The target is a DUF2007 domain-containing protein from Bacteroidota.

Target sequence: MNADLVHVYSAGKTYLAELIRQMLADHEIPSFIVNKQDSVYMFGDIELFVHRDHVIRAKKLIREFEEH

Starting minibinder sequence: MSAREKAEEFLREVRRKFPGLSEEEWRLAEEFKELIGRENPSSEELEEFLLRVVDRVSADLLYRFIRSIVRNYGKKLGLRLAEAVERRRAAAQ

Backbone model:
Amino acid sequence: MNADLVHVYSAGKTYLAELIRQMLADHEIPSFIVNKQDSVYMFGDIELFVHRDHVIRAKKLIREFEEH
Amino acid sequence: MSAREKAEEFLREVRRKFPGLSEEEWRLAEEFKELIGRENPSSEELEEFLLRVVDRVSADLLYRFIRSIVRNYGKKLGLRLAEAVERRRAAAQ
């Protein structure tokens, strides 16, 4: 994992991660989805990462998305 | 913002974010723009469009359509349609 990429969200559904990625793109925040295929469990989470320069903004936008 | 203005904003975003779309993908983006530019498209029309194009556009463009639905018609509808799209994609594998 790139050391400059920071985890900001875990999704249980692929479509939710994709929608959040598009919402972040609306705000000029690139993001990356990683399936937890490295997990030893059958049910992996879908993880969303952004560059460290965007972490605070991304987390705020994600919180706002979930509250509405 | 009017439906027409939202539709034009959508297409400007696609031109900016997806400059390398195929001819077919551009036609489908234009078709989506026309659909959301109507005063009152039904949820069924939006779903039918998404399901018709699911294997004809990239995942990124597909989710750009759904993001526009979230912004224009609400998160509840957008999430429901995203789930329907993913069911169709899973069935095609």

All structures and outcomes here are computed predictions, untested by experiment.

Q: How would you describe the impact on binding of changing binder arginine 67 to serine?

A: Negligible, most likely. On helix 4, Arg67 packs against target Gln22, Met23 and Asp26 and forms a salt bridge with Asp26. Serine keeps only the Gln22 contact, but binder Lys17 gains a bridge to Asp26, which may compensate. The starting sequence remains the working design, which changes only when a mutant improves on it.

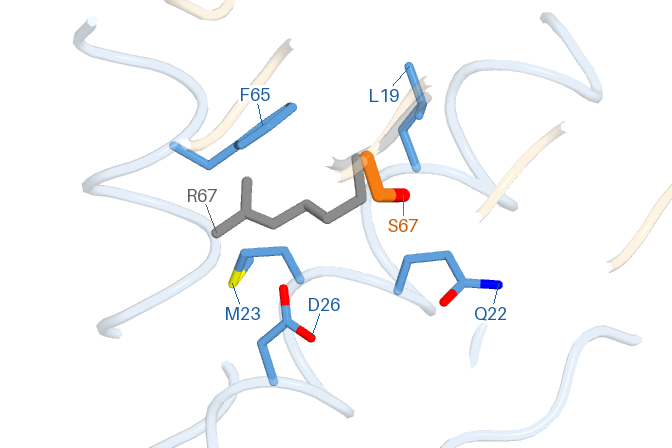
Arginine 67 to serine near target Gln22, Met23 and Asp26, with the old side chain gray, the new one orange and target residues blue. These views use one predicted model apiece and draw its polar contacts as dashes; only those that persist from model to model count as bonds in the text.

Q: How does arginine 71 to phenylalanine alter the way the binder recognises the target?

A: Predicted recognition worsens greatly. Arg71, on helix 4, forms a salt bridge with target Asp26, and the mutant cannot be placed reliably. An uncharged ring is probably a poor partner for that carboxylate.

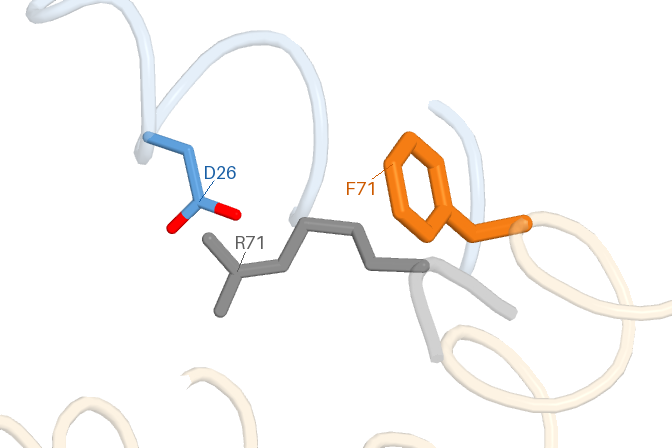
Arginine 71 to phenylalanine beside target Asp26.

Q: True or false: glutamate 83 to aspartate would cost the binder some of its binding.

A: True, binding is predicted to fall. Glu83, on helix 5, lies against target Tyr15. Aspartate keeps the charge but may be too short to pack equally well, though the mutant's position is too uncertain to tell.

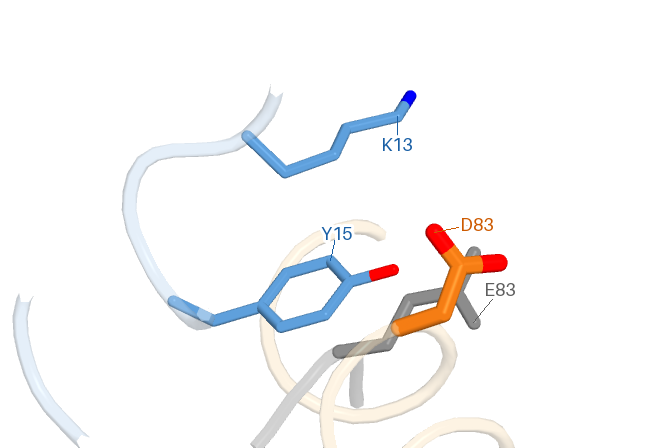
Glutamate 83 to aspartate near target Lys13 and Tyr15.

Q: Pick the right word for binding after changing binder glutamate 83 to valine: stronger or weaker?

A: Much weaker, in the prediction. No dependable complex emerges. Valine is short like aspartate, and also branches near the backbone, so it may suit both the helix and target Tyr15 poorly.

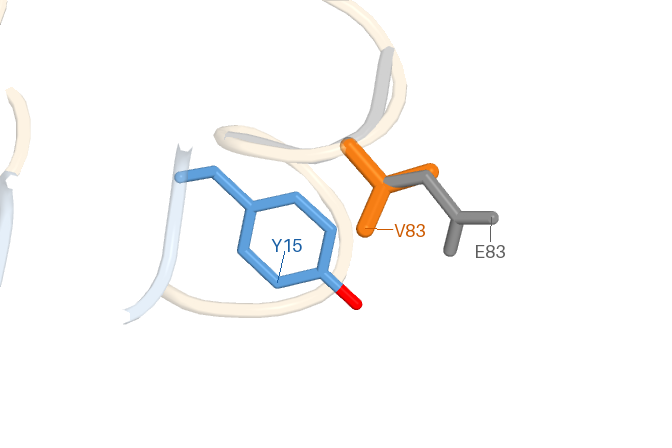
Glutamate 83 to valine beside target Tyr15, overlaid on the working design's pose.

Q: What is the expected outcome of changing binder arginine 64 to tryptophan, isoleucine 66 to methionine and lysine 75 to arginine?

A: Probably greatly diminished binding. On helix 4, Arg64 bonds to target Gln22 and Asp26, and Ile66 touches target Leu19. Lys75, on helix 5, donates hydrogen bonds to the target backbone at Phe65, Glu66 and His68. The mutant has no clear binding arrangement, and no single substitution can be blamed.

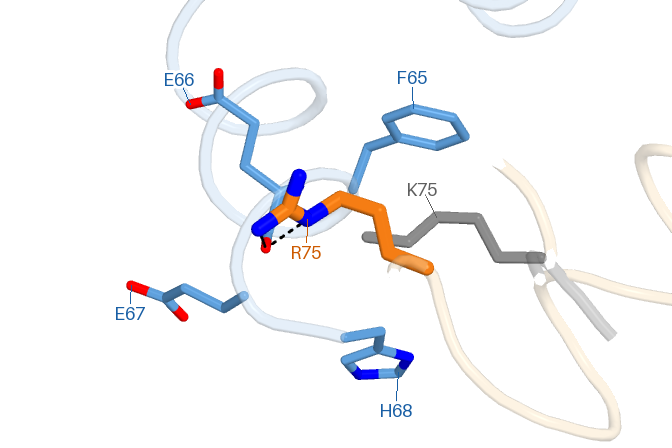
Lysine 75 to arginine near target Phe65, Glu66 and His68.

Q: How would you describe the impact of changing binder tyrosine 63 to threonine, arginine 64 to glutamine and lysine 75 to alanine?

A: Strongly negative for binding, by prediction. The substitutions remove a ring lying against the target helix, a charge paired with target Asp26 and an amine bonded to the target's C-terminal backbone. Any of these losses could explain why the mutant lacks a convincing fit.

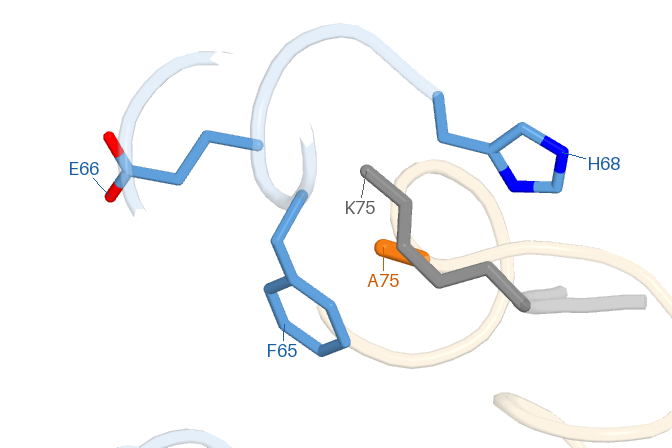
Lysine 75 to alanine near target Phe65, Glu66 and His68.

Q: How does tyrosine 63 to glutamine alter the binder's recognition of the target?

A: Modelled recognition worsens greatly. From helix 4, Tyr63 nestles among target Tyr15, Glu18, Leu19 and Gln22. Flexible, polar glutamine probably cannot replace that broad surface, and the binder's placement becomes uncertain.

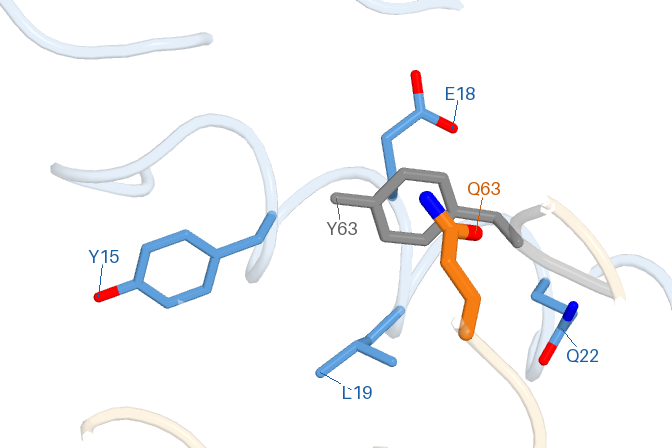
Tyrosine 63 to glutamine among target Tyr15, Glu18, Leu19 and Gln22.

Q: True or false: arginine 16 to asparagine would cost the binder some of its binding.

A: False; predicted binding is retained, with no clear gain. Position 16, on helix 1, loses its salt bridge to target Glu28, and binder Leu79 loses contact with target Leu19. Both interactions appear dispensable.

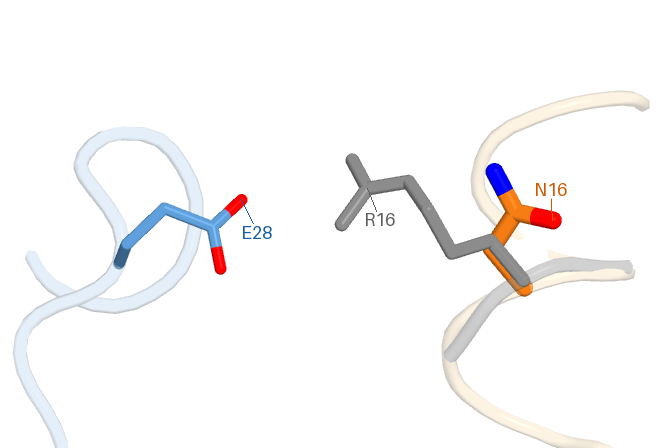
Arginine 16 to asparagine beside target Glu28.

Q: Is binding stronger or weaker after changing binder arginine 71 to lysine?

A: Stronger, in the prediction. Both side chains form a salt bridge with target Asp26, so the contacts do not explain the gain. Taken with the phenylalanine result, it suggests that positive charge suits this site. Lys71 enters the working design.

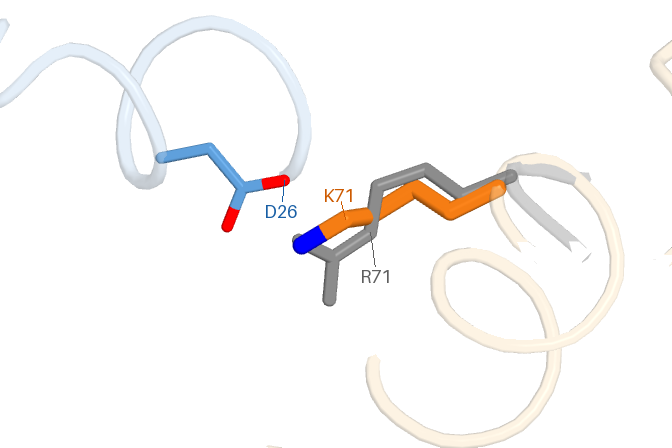
Arginine 71 to lysine beside target Asp26.

Q: What is the expected outcome of changing binder lysine 75 to histidine?

A: Probably much poorer binding. Lysine lies along target Phe65 and His68 while bonding to the nearby backbone. Histidine, shorter and mostly neutral, may be unable to do both, and no trustworthy complex results.

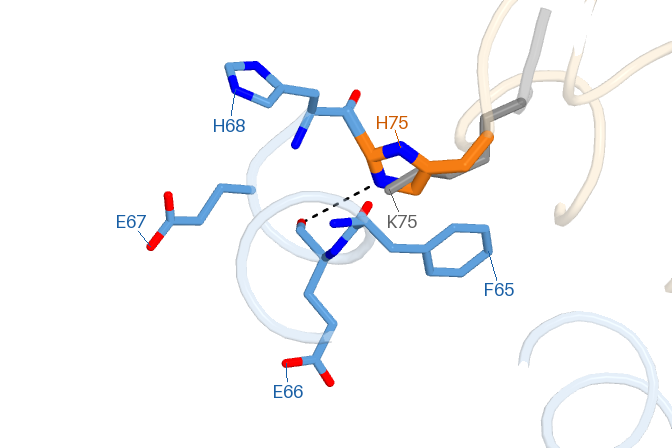
Lysine 75 to histidine near target Phe65, Glu66 and His68.

Q: How would you describe the impact of changing binder lysine 71 to alanine, alanine 82 to leucine and glutamate 83 to alanine?

A: Negative for binding, by prediction. On helix 5, Leu82 adds target Leu19 to its Tyr15 contact, and Ala83 still touches Tyr15. However, Ala71 cannot pair with target Asp26, and the salt bridges from binder Arg16 and Asp60 to target Glu28 and Arg21 also disappear. The polar losses may outweigh the added packing, but the substitutions' effects cannot be separated.

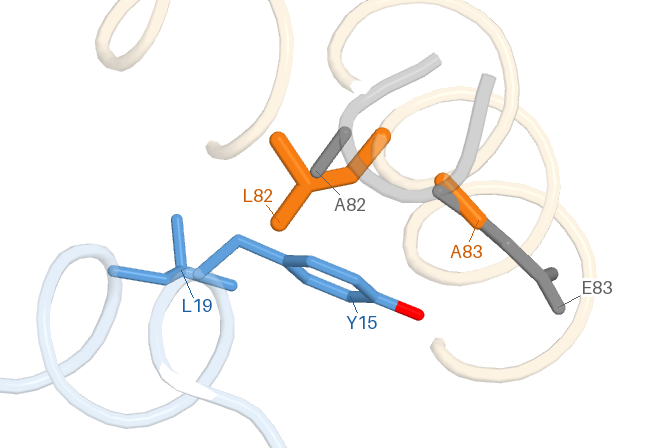
Alanine 82 to leucine and glutamate 83 to alanine near target Tyr15 and Leu19.

Q: How does lysine 75 to asparagine alter the way the binder recognises the target?

A: Computed recognition worsens sharply, leaving the binding arrangement unresolved. Asparagine can donate hydrogen bonds, but engaging the target backbone at Phe65, Glu66 and His68 seems to take lysine's reach and charge.

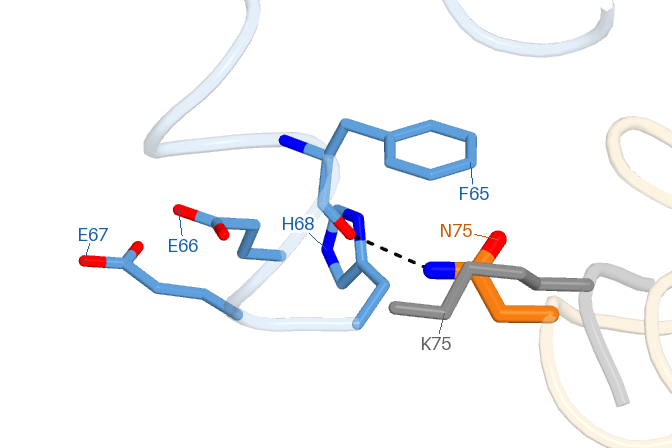
Lysine 75 to asparagine near target Phe65, Glu66 and His68.

Q: True or false: tyrosine 63 to aspartate, isoleucine 66 to tryptophan and lysine 75 to serine would together cost the binder some binding.

A: True, the predicted loss is large, and the mutant has no reliable placement. Asp63 could repel target Glu18, Trp66 could crowd target Leu19, and Ser75 probably falls short of the target backbone. This mutant isolates none of these possibilities.

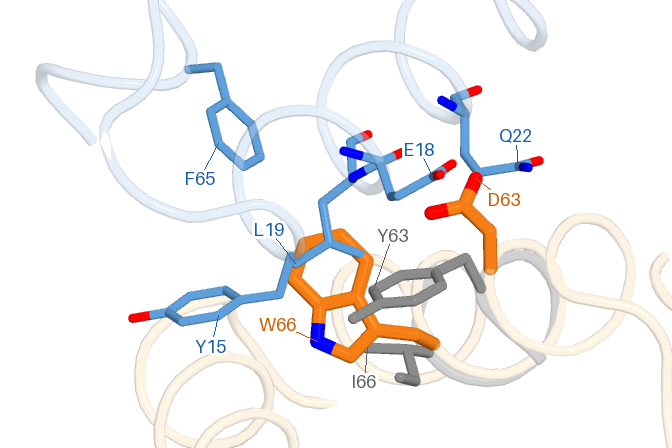
Tyrosine 63 to aspartate and isoleucine 66 to tryptophan near target Tyr15, Glu18, Leu19 and Gln22, overlaid on the working design's pose.

Q: Is binding stronger or weaker after changing binder lysine 17 to glycine, arginine 67 to leucine and leucine 79 to arginine?

A: Weaker, as modelled. Gly17, on helix 1, loses the hydrogen bond to the backbone of target Ala25. Leu67 gives up target Asp26 and touches target Phe65, while Arg79 still rests on target Tyr15. Binder Tyr63 and Arg64 also each lose an interaction with target Gln22, so the combination may shift the central contacts.

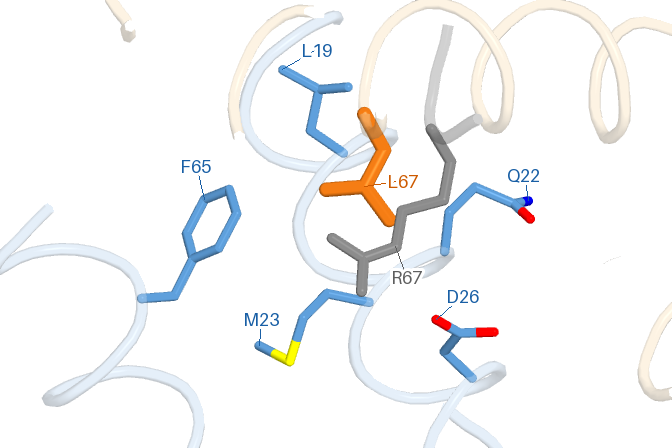
Arginine 67 to leucine near target Gln22, Met23, Asp26 and Phe65.

Q: What is the expected outcome of changing binder arginine 64 to glutamine alone?

A: Probably diminished binding. In the working design, Arg64 hydrogen-bonds to the side chain and backbone of target Gln22 and pairs with target Asp26. Glutamine only grazes them, and binder Lys71 loses its own Asp26 bridge. New bonds from binder Lys17 to both residues apparently cannot replace arginine's length and charge.

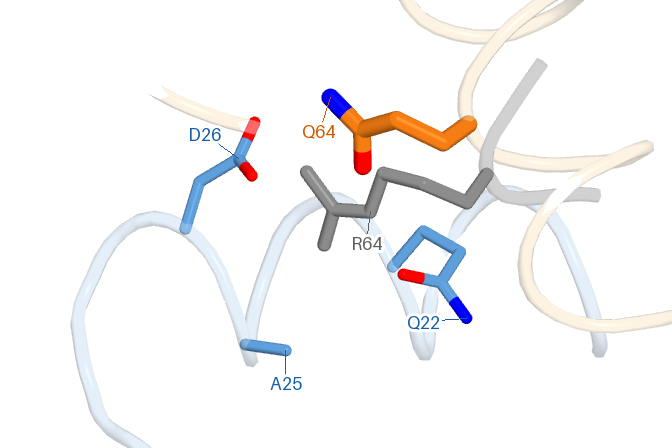
Arginine 64 to glutamine near target Gln22, Ala25 and Asp26.

Q: How would you describe the impact of changing binder arginine 67 to asparagine?

A: Strongly positive for binding, by prediction. Asn67 keeps the packing against target Gln22 but gives up target Met23 and the Asp26 salt bridge, while binder Asp60 gains a hydrogen bond to Gln22. With binder Arg64 and Lys71 already paired to Asp26, a compact amide may fit better than another long cation. Small size alone seems insufficient, since serine brings no gain in the starting design. Asn67 joins Lys71 in the working design.

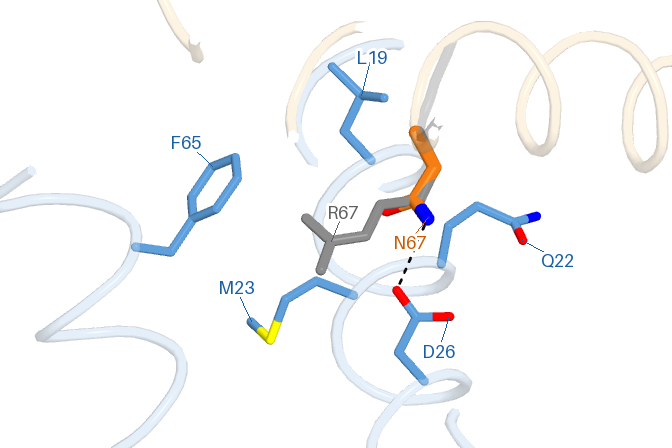
Arginine 67 to asparagine near target Gln22, Met23 and Asp26.

Q: How does alanine 59 to threonine alter the binder's recognition of the target?

A: Predicted recognition is essentially unchanged. Ala59, on helix 4, makes no lasting contact, and threonine merely brushes target Glu18, probably too lightly to matter. The working design keeps alanine.

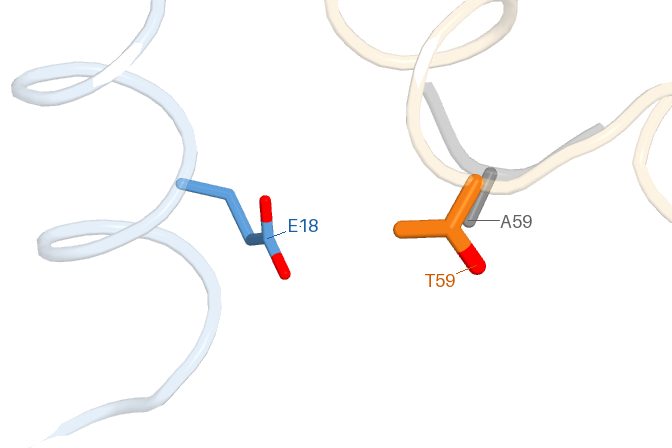
Alanine 59 to threonine beside target Glu18.

Q: True or false: tyrosine 63 to methionine would cost the binder some of its binding.

A: True, computed binding falls steeply. Methionine still touches target Tyr15, Glu18 and Leu19 but misses Gln22, which also loses its hydrogen bond with binder Asp60. Since glutamine fares badly here too, the broad, rigid ring seems to matter beyond hydrophobicity alone.

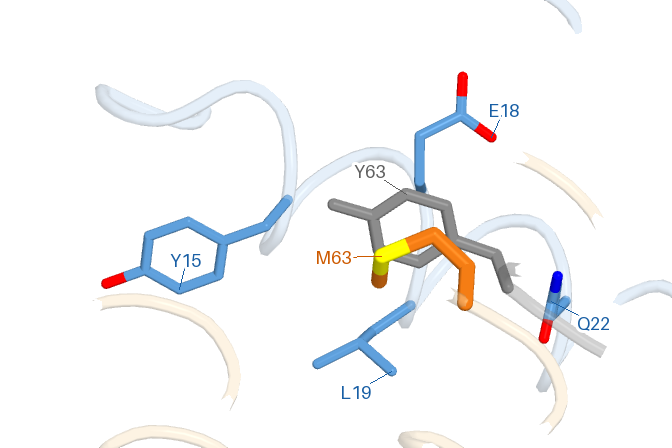
Tyrosine 63 to methionine among target Tyr15, Glu18, Leu19 and Gln22.

Q: Is binding stronger or weaker after changing binder lysine 17 to leucine, alanine 59 to threonine and alanine 90 to arginine?

A: Stronger, in the prediction. Leu17 packs against target Ala25 instead of bonding to its backbone, Thr59 now rests on target Glu18, and Arg90, on helix 5, makes no persistent contact. The backbone of binder Asp60 gains a hydrogen bond to target Gln22, while binder Arg16 loses its bridge to target Glu28. Thr59 alone is neutral and the others are not tested singly, so the credit belongs to the combination. All three enter the working design.

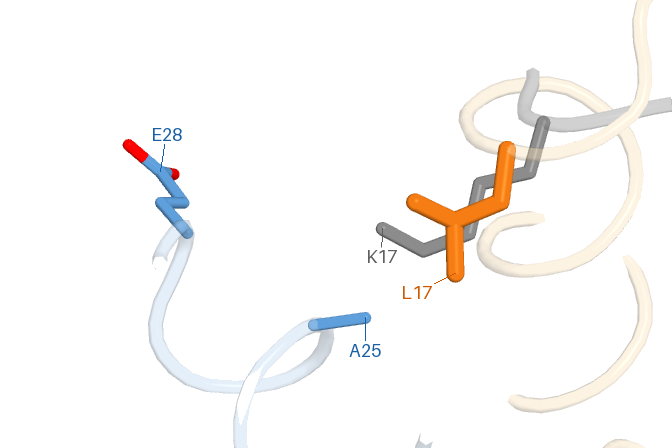
Lysine 17 to leucine near target Ala25 and Glu28.

The best design overall carries Leu17, Thr59, Asn67, Lys71 and Arg90. It is predicted to bind far better than the start, with a confidently modelled interface.

Final sequence: MSAREKAEEFLREVRRLFPGLSEEEWRLAEEFKELIGRENPSSEELEEFLLRVVDRVSTDLLYRFINSIVKNYGKKLGLRLAEAVERRRRAAQ

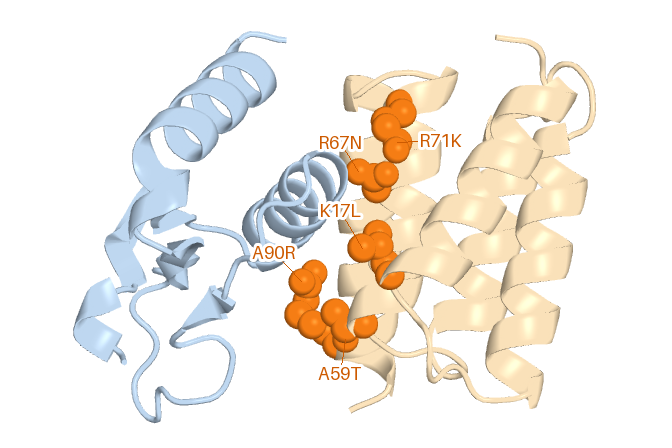
The final complex, with the target pale blue, the binder pale orange and side chains that differ from the start as orange spheres.

The predictions favor a binder that grips this target through helices 4 and 5. They call for tyrosine's ring at position 63, among target Tyr15, Glu18, Leu19 and Gln22, and lysine at 75 to reach the target's C-terminal backbone. Around target Gln22 and Asp26, they prefer arginine at 64, lysine at 71 and a compact asparagine at 67, which hydrogen-bonds to Asp26 in the final model. Glutamate is the best residue tried at 83, against target Tyr15.

Binder positions 16, 17 and 59 appear more forgiving. The predictions argue against replacing Tyr63 or Lys75, shortening Glu83, or removing the positive charge at 64 or 71.